Student: A glutamate lies beside a patch of oily side chains on this target, a CcdB family protein from Pseudomonadota. How does a nanobody fit there?

Target sequence: MPQYDVYANSDLRTRNLIPYLIDLQADFMDDLETRLVAPLVPSGRRETPLPRLHPVVEIEGKRHHIVMQEMAAVPRQALSGRPVANLSDRSYEITAAIDFLVTGI

Starting nanobody: QVQLVESGGGLVQAGDSLRLSCAASGLTLSKYIIGWFRQAPGREREFVASIDSKFGLEYGTDSVKGRFAISRDNAKNTMYLQMNSLKPEDTAVYYCAAARGLLVPPGDYYWGQGTQVTVSS

Predicted starting complex, target first:
């Protein structure tokens, strides 16, 4: 499972709230039963107060925020479909958001 | 003991406005991701609108975007859903919910008992 792959949320109860999940886990840890993910939420009416924490990405033609402070480990089965995108070309912004969350810098 | 109590539902005509309230006890709403869901007869419960109270992110579904606005009063530990330009398809039981995080399963949310909103044409 490549790092930065984006998956559609398979839970229809929450898909409108969280359309996608991004896999943040490094490739060499692929045999774990869990994946470290962050939720992607649709961009709303208001700008995020913390753009460094919430990078804006376009997935399937619509703008989303990566809500980095909401990272969580999920079962591998939550990432069961084909990925819809890979954001490795945005790895600098994503890594910077993680660094900001963890270190405050 | 956690309790969420919805109020403000009722019967209204298409084009009317309605304001729902959700009063919380046993938890501090400003520390949670808070939002509204609805369930029409014979349909699954669906997300309507939410706000990440800690970071101020607000979102809603395409079908209600621009018509519904979520807000809160931290002093009263209460959240609101302002519903404008109501349509018959907005008819549902509306539930407030509080979650510890976006990736918490809905079965682990705190849920209110629901308030009926009926929109006649």
């Amino acid at each position: 499972m490549p790092q930065y792959d984006v998956y559609a949320n398979s839970d229809l109860r929450t898909r409108n709230l969280i359309p996608y999940l991004i896999d943040l886990q490094a490739d060499f840890m692929d045999d774990l039963e869990t994946r470290l993910v962050a939720p992607l939420v649709p961009s709303g009416r208001r700008e995020t107060p913390l753009p460094r924490l919430h990078p804006v990405v376009e997935i399937e033609g619509k703008r989303h925020h990566i809500v980095m402070q909401e990272m969580a480990a999920v079962p591998r089965q939550a990432l069961s479909g084909r990925p819809v995108a890979n954001l490795s070309d945005r790895s600098y912004e994503i890594t910077a958001a993680i660094d900001f969350l963890v270190t405050g810098i | 003991q956690v309790q969420l109590v919805e109020s403000g539902g009722g019967l209204v005509q298409a084009g009317d406005s309605l304001r729902l309230s959700c009063a919380a006890s046993g938890l501090t709403l400003s520390k949670y991701i808070i939002g509204w869901f609805r369930q029409a007869p014979g349909r699954e419960r669906e997300f309507v609108a939410s706000i990440d109270s800690k970071f101020g992110l607000e979102y809603g579904t395409d079908s209600v975007k621009g018509r519904f606005a979520i807000s809160r009063d931290n002093a009263k530990n209460t959240m609101y859903l302002q519903m404008n330009s109501l349509k018959p398809e907005d008819t549902a039981v509306y539930y407030c919910a509080a979650a510890r995080g976006l990736l918490v399963p809905p079965g682990d949310y705190y849920w209110g008992q629901g308030t009926q909103v009926t929109v006649s044409s």

Tutor: That glutamate is the target's Glu70, in a loop. The nanobody's CDR3 lies against it and the nearby Leu17 and Pro39, while CDR2 covers the target's Leu50, Leu53 and His54. Numbering is sequential along each chain, not by an antibody scheme. All structures and binding outcomes here are computed, not measured. Each mutant is compared with the reference, the best design so far.

Student: What does the nanobody's Leu102 to Ile do, in CDR3?

Tutor: The predicted effect is negative. Both side chains touch the target's Leu17, Pro39 and Glu70, but isoleucine trades Val67 for Ile18 and Val41. The nanobody's Leu103 also loses the target's Ala72, so branching near the backbone may unsettle the loop.

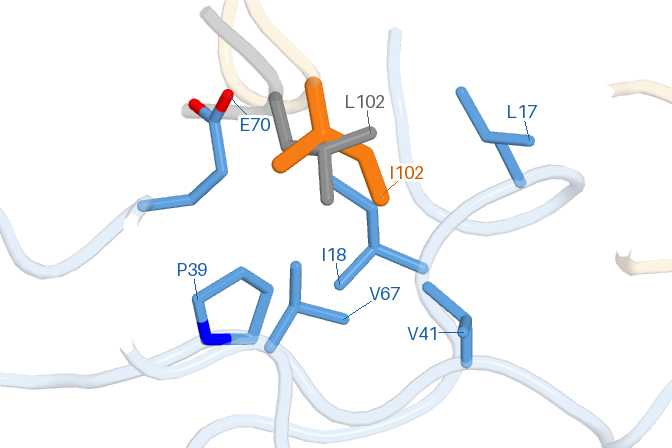
Leu102 to Ile near the target's Leu17, Pro39 and Glu70, with the old side chain gray, the new orange and target residues blue. Dashes in these pictures mark polar contacts in a single prediction; the text goes by what most predictions agree on, which may be fewer bonds.

Student: And Tyr59 to Gln, in CDR2?

Tutor: It is predicted to be neutral. Glutamine keeps tyrosine's contacts with the target's Leu17 and Val41, so the ring seems dispensable.

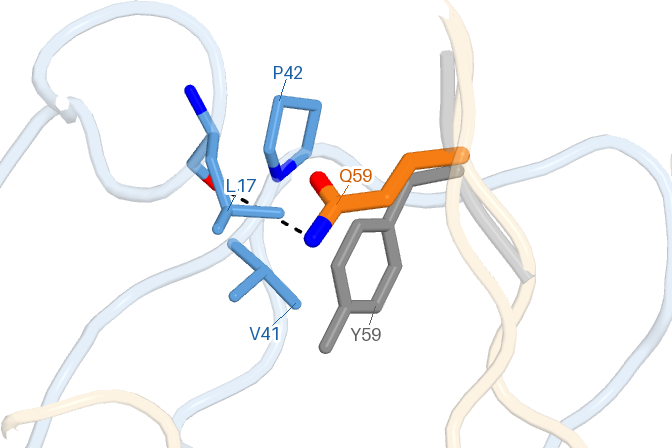
Tyr59 to Gln beside the target's Leu17, Val41 and Pro42.

Student: What about Lys54 to Arg, in the same loop?

Tutor: Again the prediction hardly moves. Lysine has no steady contact, whereas arginine forms a salt bridge with the target's Glu70. That pairing brings no evident gain from this position.

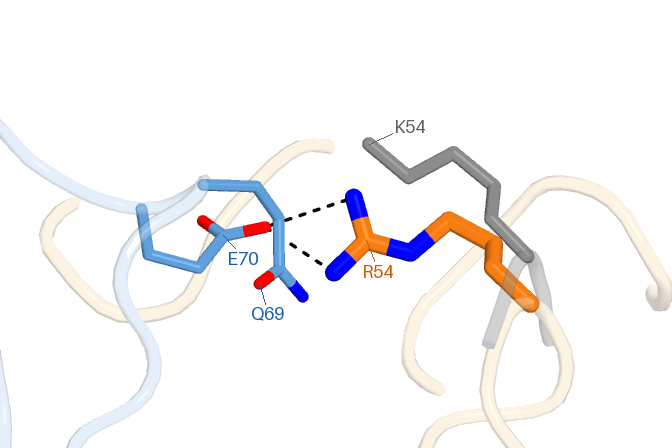
Lys54 to Arg with the target's Gln69 and Glu70.

Student: Suppose CDR2 reverses a charge, with Glu58 to Arg?

Tutor: The predicted effect is neutral. Salt bridges to the target's Arg45 and Arg46 disappear, and the new residue's backbone hydrogen-bonds to the target's Glu47. Perhaps that compensates, or the bridges contribute little.

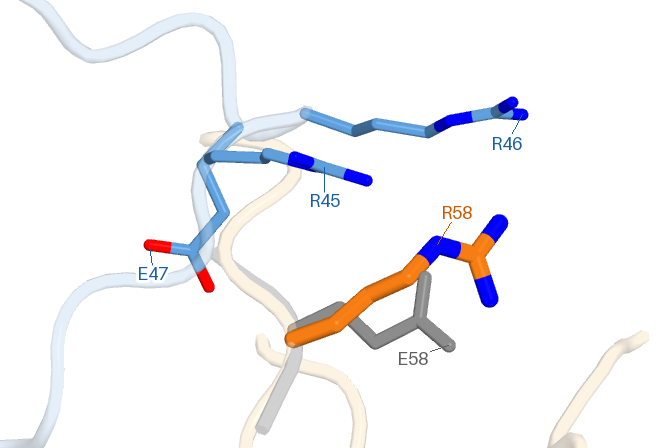
Glu58 to Arg near the target's Arg45, Arg46 and Glu47.

Student: How does Phe55 to Tyr fare in CDR2?

Tutor: Essentially no change is predicted. Phenylalanine rests against the target's Leu50, Leu53, His54 and Gln69. Tyrosine keeps only Leu50 and Gln69, but its similar ring apparently suffices.

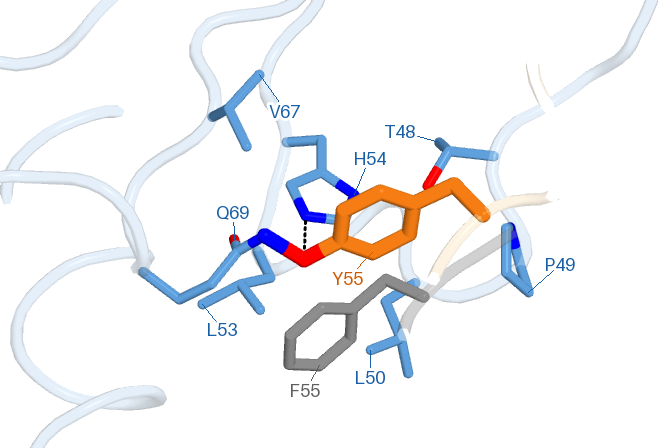
Phe55 to Tyr among the target's Leu50, Leu53, His54 and Gln69.

Student: Back in CDR3, what about Leu102 to Phe?

Tutor: This mutant has a negative predicted effect. The ring keeps leucine's partners and adds the target's Ile18 and Val41, so the contacts don't explain the loss. A rigid ring may fit awkwardly.

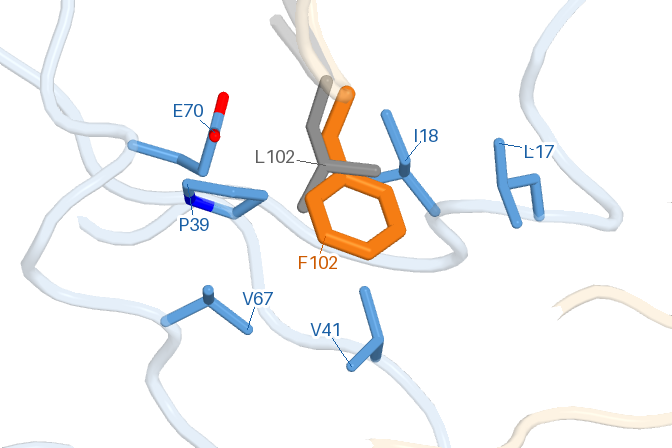
Leu102 to Phe with the target's Ile18, Val41 and Glu70.

Student: And Pro106 to Ile, further along CDR3?

Tutor: That comes out neutral in the prediction. Either residue leans on the target's Arg13 and Thr14, suggesting that proline's rigidity isn't essential.

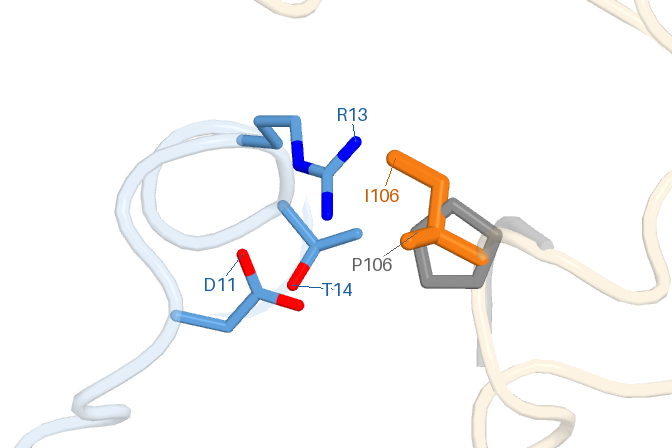
Pro106 to Ile beside the target's Arg13 and Thr14.

Student: What happens with Gly101 to Ser, also in CDR3?

Tutor: The predicted effect is negligible. Glycine only grazes the target's Glu70, while serine hydrogen-bonds to it. The new bond may merely replace one with water.

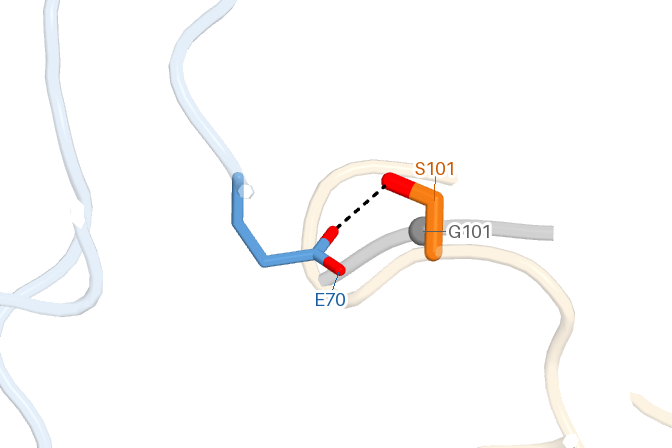
Gly101 to Ser next to the target's Glu70.

Student: What about CDR3's Tyr109 to Arg?

Tutor: The predicted effect is strongly negative. Tyrosine just brushes the target's Thr14 and Leu17, and the mutant cannot be placed reliably on the target. Such light contact explains little, though the ring might support CDR3's shape.

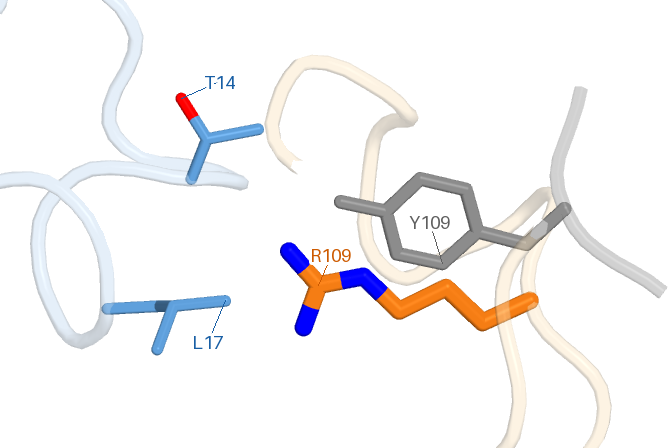
Tyr109 to Arg near the target's Thr14 and Leu17.

Student: And Leu102 to Arg?

Tutor: Here the predicted effect is positive, and this mutant becomes the reference. Arginine keeps leucine's backbone hydrogen bond to the target's Glu70 and adds a salt bridge to it, while lying along Leu17, Ile18 and Val41. Its flexible stem probably suits the oily patch as its tip meets the charge. Elsewhere, the nanobody's Tyr59 gains a hydrogen bond to the backbone of the target's Leu17, while its Asp52 loses one to the target's Gln69.

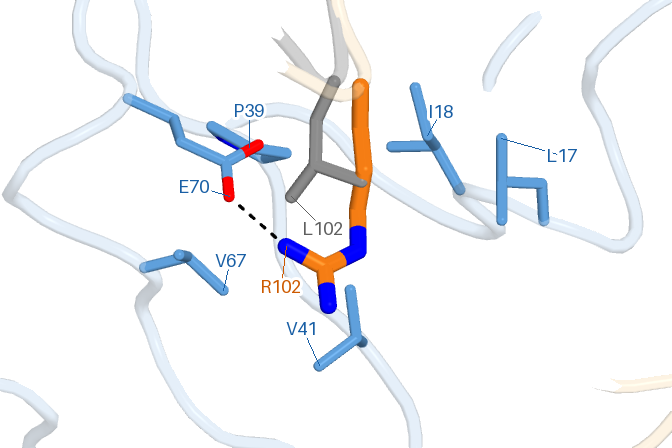
Leu102 to Arg among the target's Leu17, Ile18, Val41 and Glu70.

Student: With Arg102 in place, what does Gly56 to Arg do in CDR2?

Tutor: It is sharply negative in the prediction. Glycine lies just within reach of the target's Pro49, and arginine leaves no trustworthy model of the complex. The loop may need glycine's small size or backbone freedom.

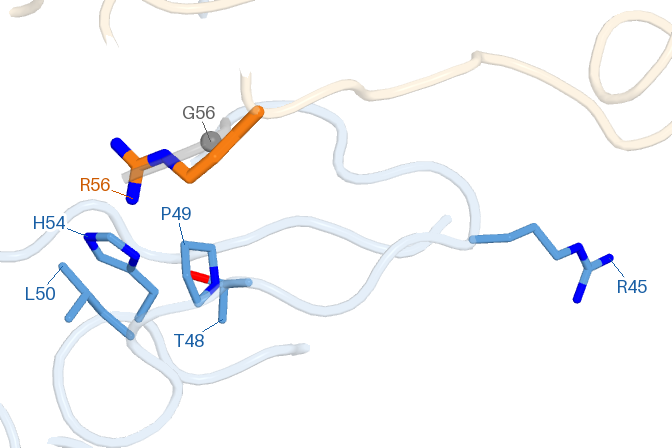
Gly56 to Arg near the target's Thr48, Pro49 and Leu50.

Student: And next door, Phe55 to His?

Tutor: A large negative effect is predicted. Phenylalanine covers the target's Leu50 and Leu53, but with histidine the binding arrangement is uncertain. Since tyrosine is tolerated, this patch probably wants a larger, oilier ring than histidine's.

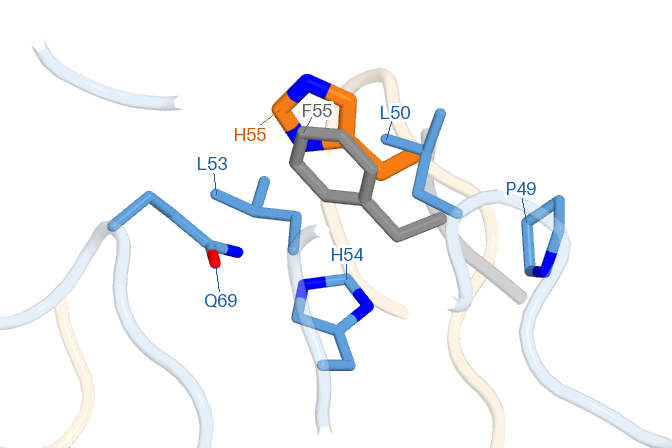
Phe55 to His with the target's Leu50, Leu53 and His54.

Student: How about Arg102 to His?

Tutor: The predicted effect is heavily negative. Histidine hydrogen-bonds to the target's Glu70 and picks up Pro39 and Val67, but loses the salt bridge and the Leu17 contact. A shorter, mostly uncharged ring seems a poor substitute.

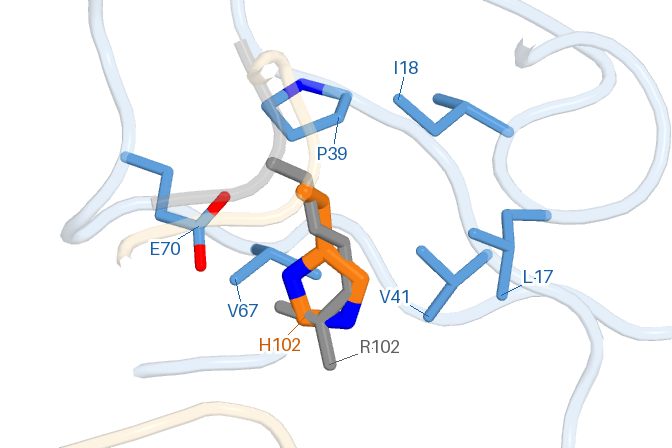
Arg102 to His near the target's Leu17, Pro39 and Glu70.

Student: What does Ile33 to Leu do, in CDR1?

Tutor: Its predicted effect is strongly negative. Isoleucine scarcely meets the target's Glu70, and the mutant has no dependable placement. The contacts don't account for this, but isoleucine's shape may brace the neighbouring loops.

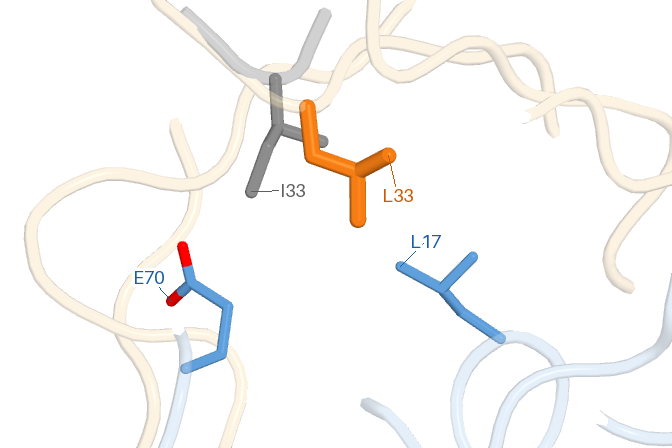
Ile33 to Leu with the target's Leu17 and Glu70.

Student: And Arg102 to Val?

Tutor: The prediction turns steeply negative. Arginine spans the target's oily patch and Glu70, whereas valine gives no credible arrangement to inspect. Short and uncharged, it presumably cannot do both jobs.

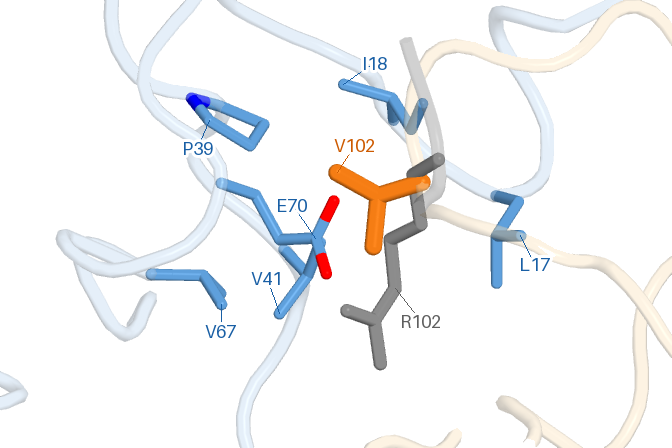
Arg102 to Val among the target's Leu17, Val41 and Glu70.

Student: What about Leu103 to Phe, in CDR3?

Tutor: The predicted effect is positive, making this the reference. Leucine touches the target's Pro39 and Ala72. Phenylalanine keeps both and reaches Ile18, Leu21, Val37 and Val74, probably filling a hydrophobic pocket more completely. Other contacts shift too: the target's Leu17 gains the nanobody's Ile33 but loses its Phe47 and Tyr59.

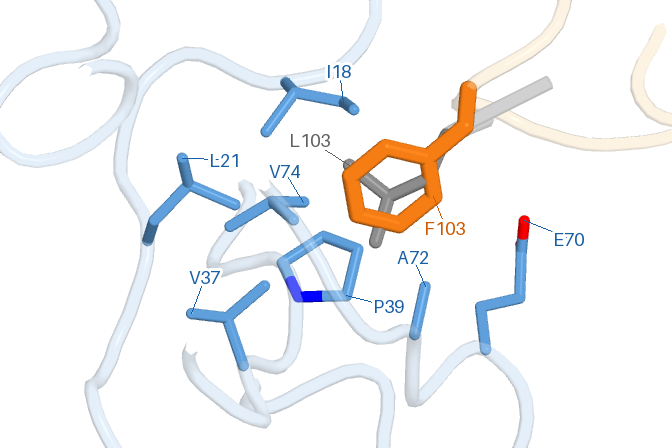
Leu103 to Phe among the target's Ile18, Leu21, Val37, Pro39, Ala72 and Val74.

Student: Which design is best overall?

Tutor: The one carrying Leu102 to Arg and Leu103 to Phe. Its interface is confidently modelled, and its predicted binding is far better than the starting design's.

Final nanobody: QVQLVESGGGLVQAGDSLRLSCAASGLTLSKYIIGWFRQAPGREREFVASIDSKFGLEYGTDSVKGRFAISRDNAKNTMYLQMNSLKPEDTAVYYCAAARGRFVPPGDYYWGQGTQVTVSS

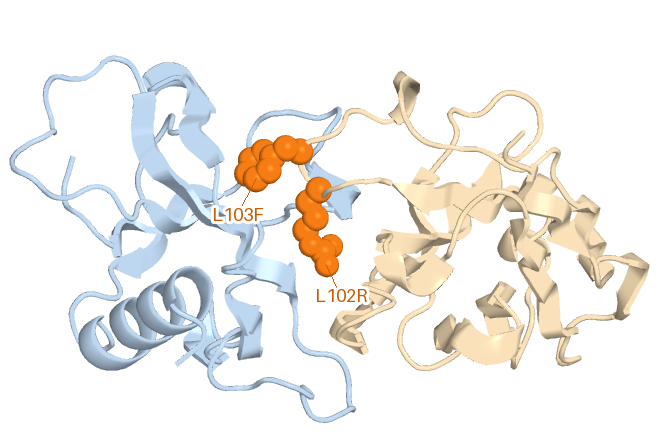
The final complex, with the target pale blue, the nanobody pale orange and the changed side chains as orange spheres.

Student: So what does this target want from a binder?

Tutor: The predictions favor a long, positively charged side chain at nanobody position 102, crossing the target's Leu17, Ile18 and Val41 and pairing with Glu70. Position 103 favors a large hydrophobic ring against the target's Leu21, Val37 and Val74. In CDR2, phenylalanine or tyrosine at 55 suits the target's Leu50 patch, and the unedited Leu57 covers the target's His54 and Val67.

Nanobody positions 54, 58, 59, 101 and 106 tolerate the edits tried, but extra bonds to the target's Glu70 from 54 or 101 bring no predicted gain. The predictions argue against valine, isoleucine, phenylalanine or histidine at 102, and histidine at 55. They also favor keeping the nanobody's Ile33, Gly56 and Tyr109, however slight their contacts look.